Engineer: The target is the response regulator MprA from Desulfovibrionaceae: MTVKARILVVDDEDRFRQSLCRLLRAEGLTVDSAASGLDALNKLATNEFDVVLLDMRMPGMSGAETFTEIQLQGFDVETVCLTGHTSISDAMKLLHNGVFDYLLKPASMQEILDTVQRAMERKLLRHGEIGVSELLDGSGSR

The starting design is a 66-residue minibinder: GLLEKAREELLILRNAPDKDFWYYYQKANKAIMDYEAEYNDEEVKRLWAELDSLLDAHEPKVEAAN

Co-folded model of the target and the binder:
């Protein structure tokens, strides 16, 4: 847990978004937020992030549409979807299409932190910044 | 009803262990939203104010080295 992930929280509900950012910052992460998919894309275009926590249900541009644009524009981020029970099938489709994981609301802070860490590790692996043995305690793939 | 559910979730959150705070915050948030969707009265403001106050009282500090 020594690598500091840069997080973008994307959710249209102001209290949820702002409160999650406050708590993630208190955990030592660098966090910014976006109130819409379009705002998220603008921030991704102008700032560097490692992990996007993406709400599935947003008015206008949905989480699924936002992820599609993230892929089309080639942003180098790992996406974790936050989903309710009514959106879980859409989140599962995105998992098949390259989203790192989804979390069912209400997800605990520990679940979020663990998932962000795993997403960051996948990004570092893709960049060649760490090897599989650094990720796997005692079960390293050679 | 919805008001009693929102008040109950806020009580649960107030008494929740620190490690479970975000989990119960989300449940309280949803319960207040459900109430607000049906009623637009002064109680809505009080429910949100209580939720905000609980977050302010809880917010963990970034731990140095621990």
């Amino acid at each position: 847990m020594t690598v500091k992930a840069r997080i973008l929280v994307v959710d249209d509900e102001d209290r949820f978004r702002q409160s999650l950012c406050r708590l993630l910052r208190a955990e030592g992460l660098t966090v910014d937020s976006a109130a819409s998919g379009l705002d998220a894309l603008n921030k991704l275009a102008t700032n560097e992030f490692d992990v996007v926590l993406l709400d599935m249900r947003m008015p206008g541009m949905s989480g699924a549409e936002t992820f599609t644009e993230i892929q089309l524009q080639g942003f180098d981020v790992e996406t974790v979807c936050l989903t309710g029970h009514t959106s879980i099938s859409d989140a599962m489709k995105l998992l098949h299409n390259g989203v790192f994981d989804y979390l069912l609301k209400p997800a605990s802070m520990q679940e979020i932190l663990d998932t962000v860490q795993r997403a960051m590790e996948r990004k570092l692996l893709r960049h060649g910044e760490i090897g599989v043995s650094e990720l796997l305690d005692g079960s390293g793939s050679r | 009803g919805l008001l009693e559910k929102a008040r109950e979730e806020l009580l649960i959150l107030r008494n929740a262990p620190d490690k479970d705070f975000w989990y119960y915050y989300q449940k309280a948030n949803k319960a207040i939203m459900d109430y607000e969707a049906e009623y637009n009265d002064e109680e809505v403001k009080r429910l949100w104010a209580e939720l905000d106050s609980l977050l302010d009282a809880h917010e963990p500090k970034v731990e140095a080295a621990n």

How does it sit on the target?

Analyst: All the structures and binding changes here are computed predictions, not measurements. The binder uses its second and third helices. On the second, W22 and Q26 reach a largely nonpolar patch that includes target F16, L20, P106 and M109. The third follows a target helix, laying L55 against target S19, R22 and L23, while its acidic side chains pair with target R15 and R22.

Engineer: With that as the baseline, what about L to Y at position 55?

Analyst: This replaces the leucine lying against target S19, R22 and L23. The predicted effect is strongly negative. The mutant cannot be placed reliably on the target, perhaps because the ring is too bulky for the space.

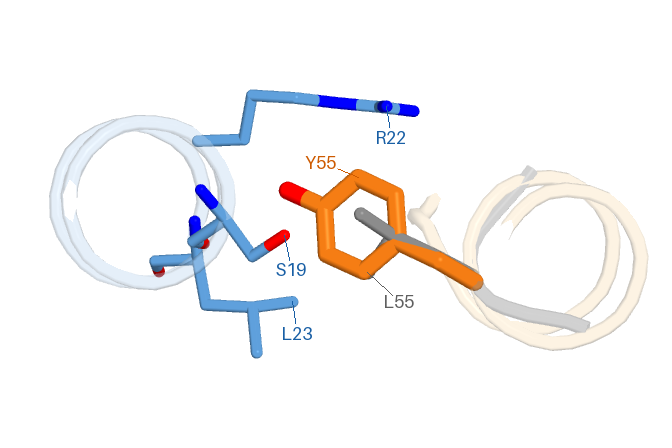
L to Y at position 55, overlaid on the earlier pose, with the old side chain gray, the new one orange and target S19, R22 and L23 blue. The close-ups each come from a single predicted structure, whose polar contacts are dashed; the text follows the consensus of the predictions, so the two can differ.

Engineer: And W to L at position 22 with Q to M at position 26?

Analyst: Binder W22 touches target F16, S19, L20, L23 and M109. Binder Q26 meets target F16 and P106 and hydrogen-bonds to the A107 backbone. Together the changes have a positive predicted effect, and this mutant becomes the baseline. Leucine contacts target L20 and M109, while methionine spans F16, K105, P106 and A107. Flexible nonpolar side chains may fit this patch better, though the pair cannot show which change is responsible.

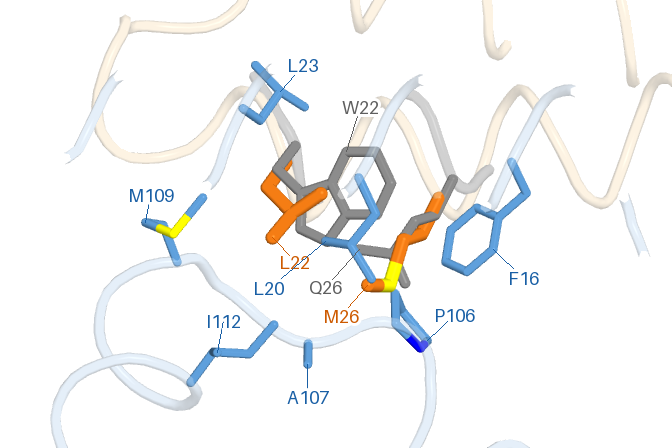
W to L at position 22 and Q to M at position 26, with target F16, L20, P106 and M109.

Engineer: What does M to Q at position 26 do alone?

Analyst: Methionine lies between target F16 and the loop from K105 to A107. The predicted effect is large and negative, so it stays. Glutamine regains its hydrogen bond, but binder Y23 loses contact with target A107, and binder N29 with target F16. In this setting, nonpolar coverage seems worth more than that bond.

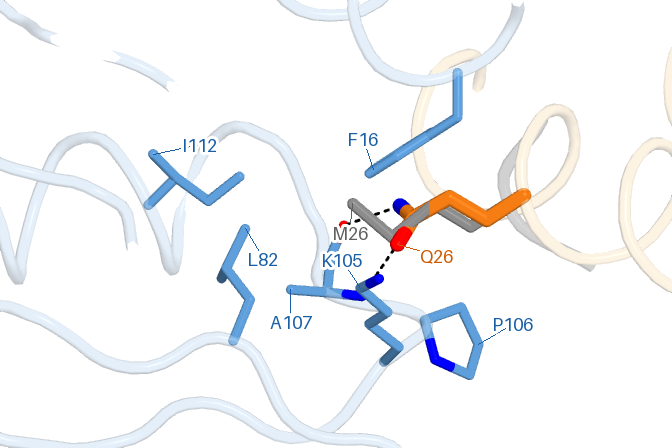
M to Q at position 26, with target F16, K105, P106 and A107.

Engineer: How about L to F at position 22?

Analyst: The leucine rests against target L20 and M109. The prediction is strongly negative. No dependable bound arrangement emerges, and a rigid ring may fit poorly where the branched chain sits.

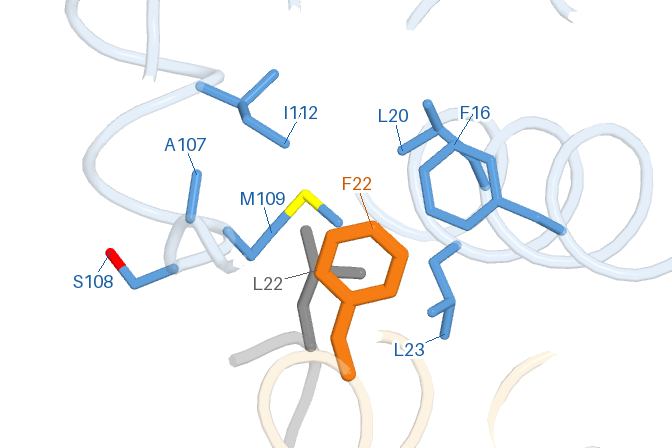
L to F at position 22, with target F16, L20, L23 and M109.

Engineer: And Y to S at position 25?

Analyst: This second-helix tyrosine touches target S19 and hydrogen-bonds to it. The predicted effect is sharply negative. The binder's placement becomes uncertain. Serine keeps a hydroxyl, but probably lacks the reach and surface to stand in for tyrosine.

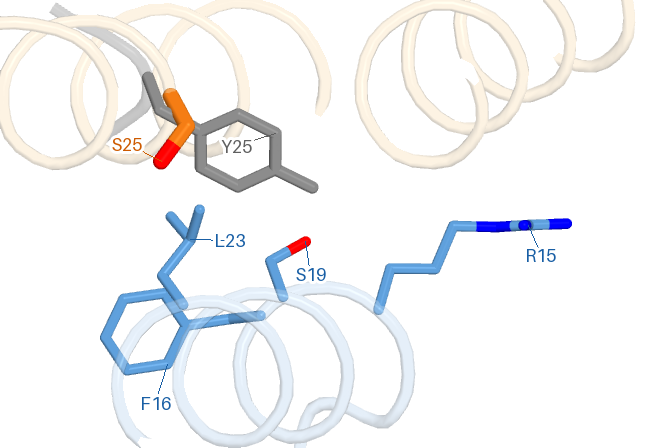
Y to S at position 25, with target R15, F16, S19 and L23.

Engineer: What about H to Y at position 58?

Analyst: The histidine, on the third helix, only grazes target L23. Here the predicted effect is positive, and Y58 joins the baseline. The larger ring settles against L23, probably covering more of that nonpolar side chain. The binder's end also engages, with V62 meeting target E27, and E63 and N66 meeting target A26.

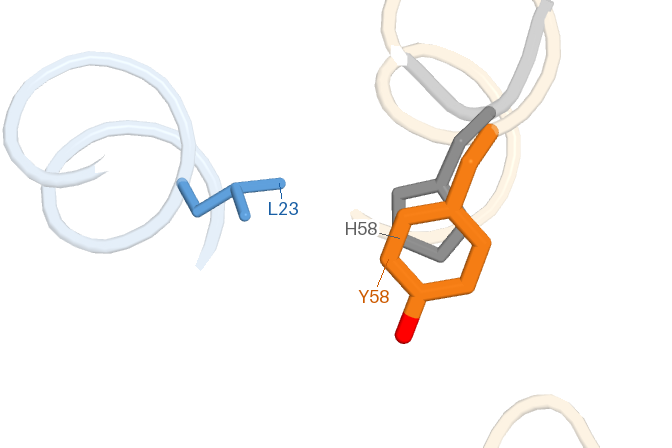
H to Y at position 58, with target L23.

Engineer: What happens with Y to L at position 25?

Analyst: Tyrosine supplies contact and a hydrogen bond at target S19. Replacing it has a strongly negative predicted effect. Leucine only brushes target S19 and L23, and binder E59 loses its salt bridge to target R22. Taken with the serine mutant, this suggests the site needs both the ring's reach and its polar tip.

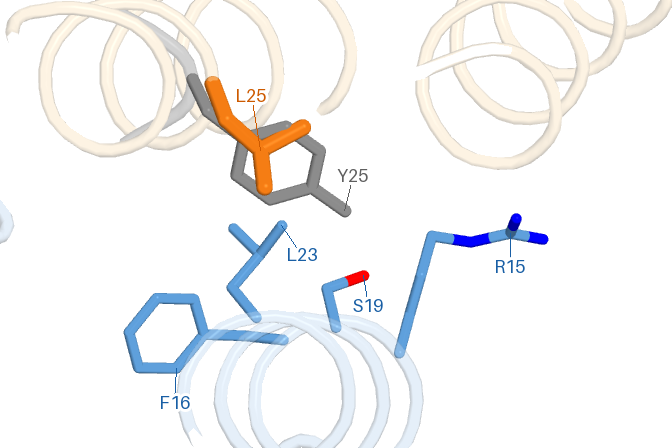
Y to L at position 25, with target R15, F16, S19 and L23.

Engineer: And E to I at position 63?

Analyst: The glutamate, late in the third helix, lies against target A26. The prediction comes out positive, so I63 enters the baseline. Isoleucine touches the same residue, and a nonpolar side chain is plausibly a better neighbour for alanine's methyl group than a charged one.

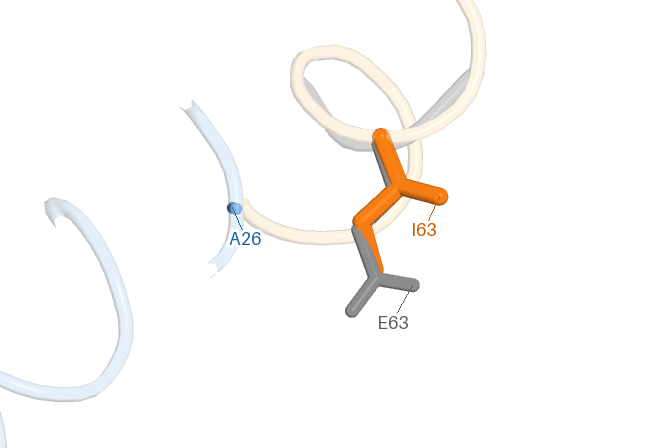
E to I at position 63, with target A26.

Engineer: How about L to D at position 55 with D to Q at position 56?

Analyst: Binder L55 covers target S19, R22 and L23, and binder D56 forms a salt bridge with that arginine. The predicted effect is negative. The new aspartate hydrogen-bonds to target S19 and pairs with R22 but leaves L23, while the glutamine makes no lasting contact. Binder Y25 also loses its bond to target S19. The new polar contacts apparently fail to repay these losses, though neither change can be blamed alone.

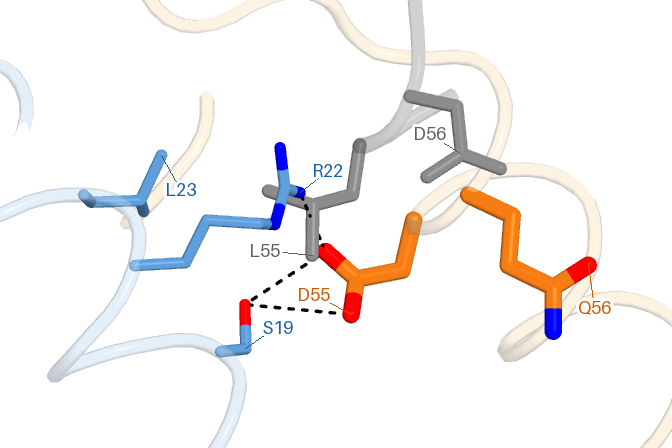
L to D at position 55 and D to Q at position 56, with target S19, R22 and L23.

Engineer: What about E to Q at position 59?

Analyst: The glutamate lies along target R22 and forms a salt bridge with it. A large negative effect is predicted. Glutamine still touches the arginine but cannot pair with its charge, and some contacts near the binder's end disappear. Since the two side chains are so similar in shape, charge is the likely cause.

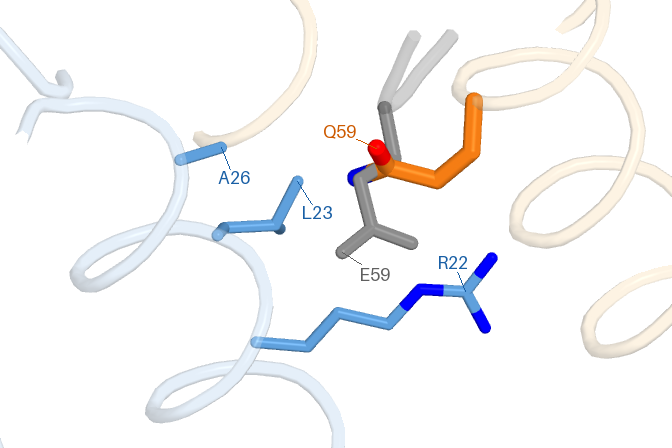
E to Q at position 59, with target R22, L23 and A26.

Engineer: And W to F at position 48?

Analyst: This third-helix tryptophan leans on target R15. The predicted effect is roughly neutral, and the baseline keeps W48. Phenylalanine holds the same contact, so a smaller ring seems sufficient.

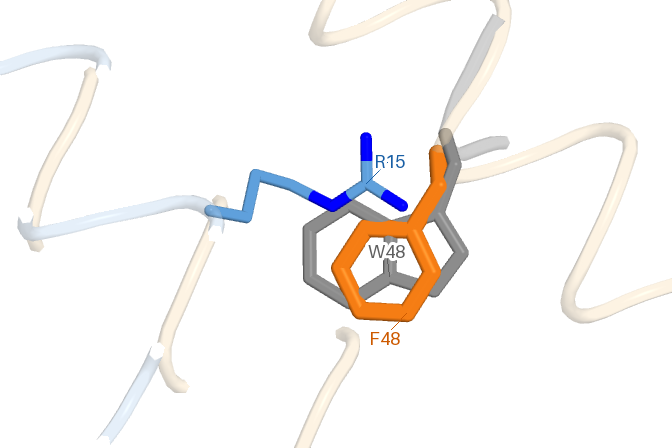
W to F at position 48, with target R15.

Engineer: What if M to Q at position 26 accompanies W to F at position 48?

Analyst: Methionine touches target F16 and K105 through A107, and tryptophan touches target R15. The prediction is essentially unchanged, and the baseline stands. Glutamine bonds to the target A107 backbone, phenylalanine keeps R15, and binder N29 gains a hydrogen bond to target E13. The contacts don't explain why glutamine is tolerated here when it is so costly in the earlier mutant. Its effect may depend on the surrounding sequence.

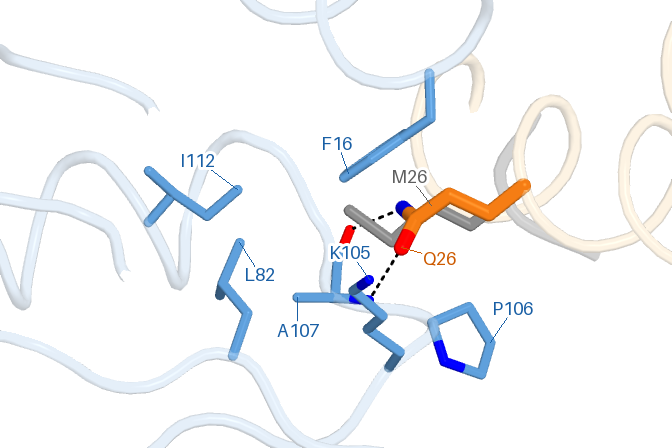
M to Q at position 26, with target F16, K105, P106 and A107.

Engineer: How does E to K at position 59 fare?

Analyst: The glutamate pairs with target R22. The predicted effect is strongly negative. Lysine finds no stable partner, and binder V62 comes away from target A26 and E27. Repulsion from the arginine is plausible, and agrees with the glutamine mutant in pointing to a need for negative charge.

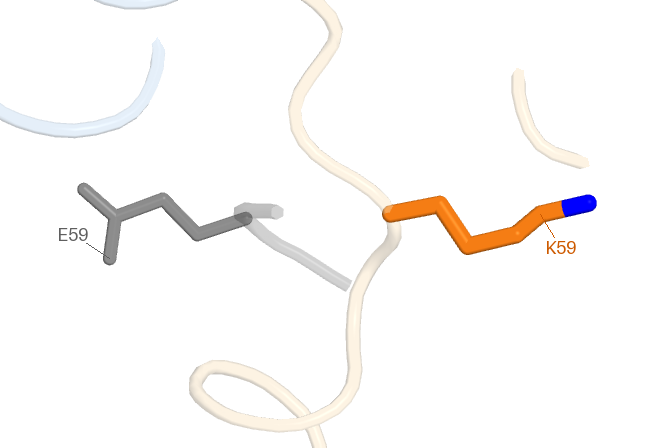
E to K at position 59, with the old binder overlaid on the new pose and no target residue near enough to draw.

Engineer: And L to Y at position 22?

Analyst: Leucine contacts target L20 and M109. The effect is predicted to be negative. Tyrosine reaches further, adding target F16, S19, L23 and I112, with hydrogen bonds to S19 and the L20 backbone. However, binder F21 loses target L23, and binder Y25 loses its bond to S19. A ring here may disturb its neighbours, so a wider footprint need not mean a better fit.

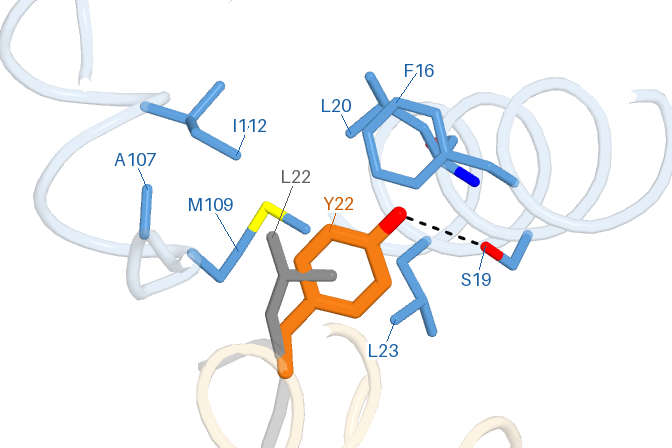
L to Y at position 22, with target F16, S19, L20, L23, M109 and I112.

Engineer: What about V to A at position 44?

Analyst: This third-helix valine has no persistent contact with the target. The predicted effect is about neutral, and valine stays. Alanine makes no lasting contact either, which probably explains the indifference.

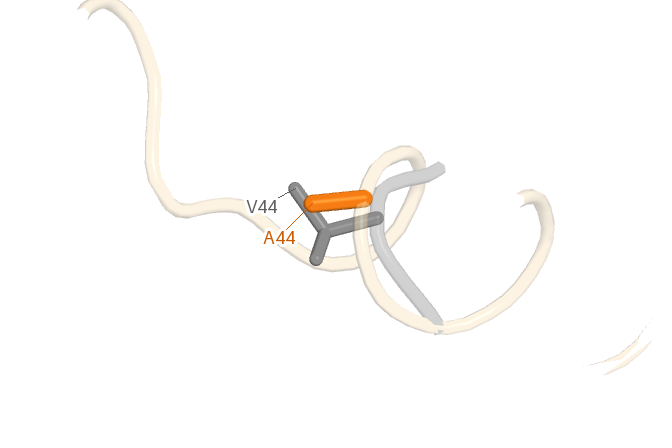
V to A at position 44, with no target residue near enough to draw.

Engineer: And L to S at position 55 with E to Q at position 59?

Analyst: Leucine meets target S19, R22 and L23, while glutamate pairs with R22. Their joint replacement has a large negative predicted effect. Position 55 is left with only a backbone hydrogen bond to target R22, and glutamine has no steady partner. Losing both nonpolar contact and a charge pair is the likely reason.

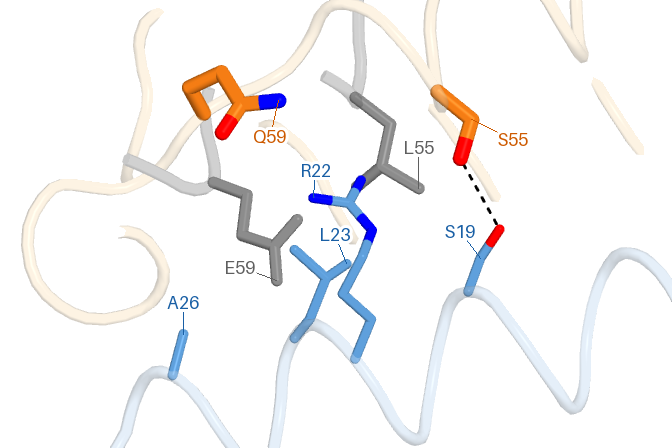
L to S at position 55 and E to Q at position 59, with target S19, R22, L23 and A26.

Engineer: How about W to F at position 48 with Y to H at position 58?

Analyst: Tryptophan rests on target R15, and tyrosine on target L23. The prediction is negative. Phenylalanine keeps its contact, but histidine scarcely reaches L23, and binder V62 loses target A26 and E27. Because the change at 48 is neutral alone, losing the tyrosine probably accounts for the decline.

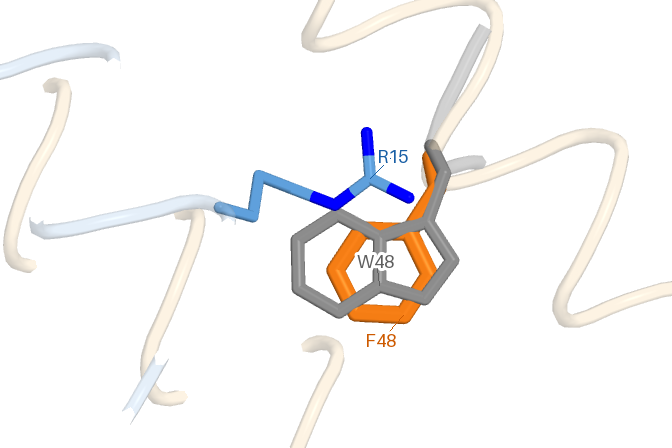
W to F at position 48, with target R15.

Engineer: And N to K at position 66?

Analyst: The asparagine, in the binder's tail, hydrogen-bonds to the backbone of target A26 and touches E27. The predicted effect is close to neutral, so N66 stays. Lysine bonds to the target E27 backbone and forms a salt bridge with its side chain. A charge pair on a mobile end may add little where water competes for it.

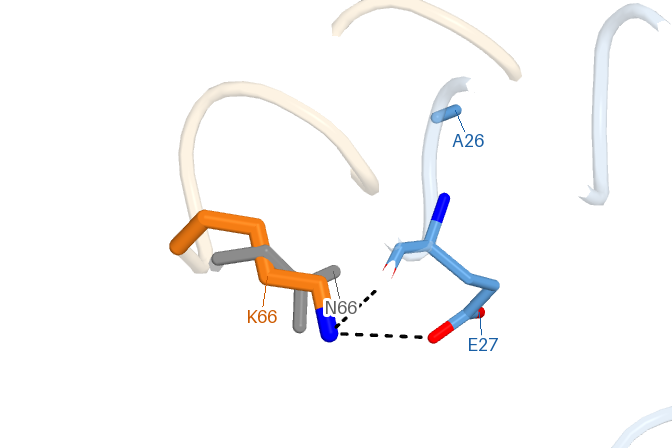
N to K at position 66, with target A26 and E27.

Engineer: Which design comes out best overall?

Analyst: The one carrying W to L at position 22, Q to M at position 26, H to Y at position 58 and E to I at position 63. Against the start, the predicted effect is strongly positive, and the interface is modelled with confidence. Its sequence is: GLLEKAREELLILRNAPDKDFLYYYMKANKAIMDYEAEYNDEEVKRLWAELDSLLDAYEPKVIAAN

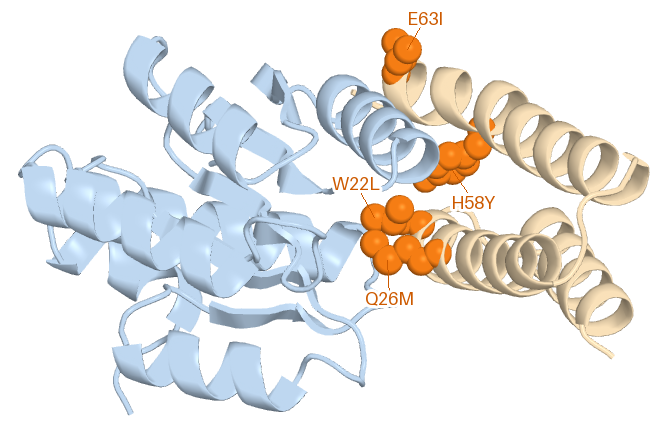
The final complex, with the target pale blue, the binder pale orange and side chains that differ from the start as orange spheres.

Engineer: So what does this target want from a binder?

Analyst: The predictions favor well-fitted nonpolar side chains at the centre: binder L22 against target L20 and M109, and binder L55 against target S19, R22 and L23. Methionine at 26 suits target F16 and the P106 loop, although glutamine matches it in one setting. They also favor tyrosine at 25 to reach target S19, tyrosine at 58 to cover target L23, and a nonpolar residue at 63 beside target A26.

Acidic residues face the arginines, with binder D52 at target R15 and binder D56 and E59 at target R22. The evidence for charge is clearest at 59. Binder positions 44, 48 and 66 tolerate the changes tried. The predictions argue against aromatic rings at 22, bulky or small polar replacements at 55, shorter side chains at 25, and removing or reversing the negative charge at 59.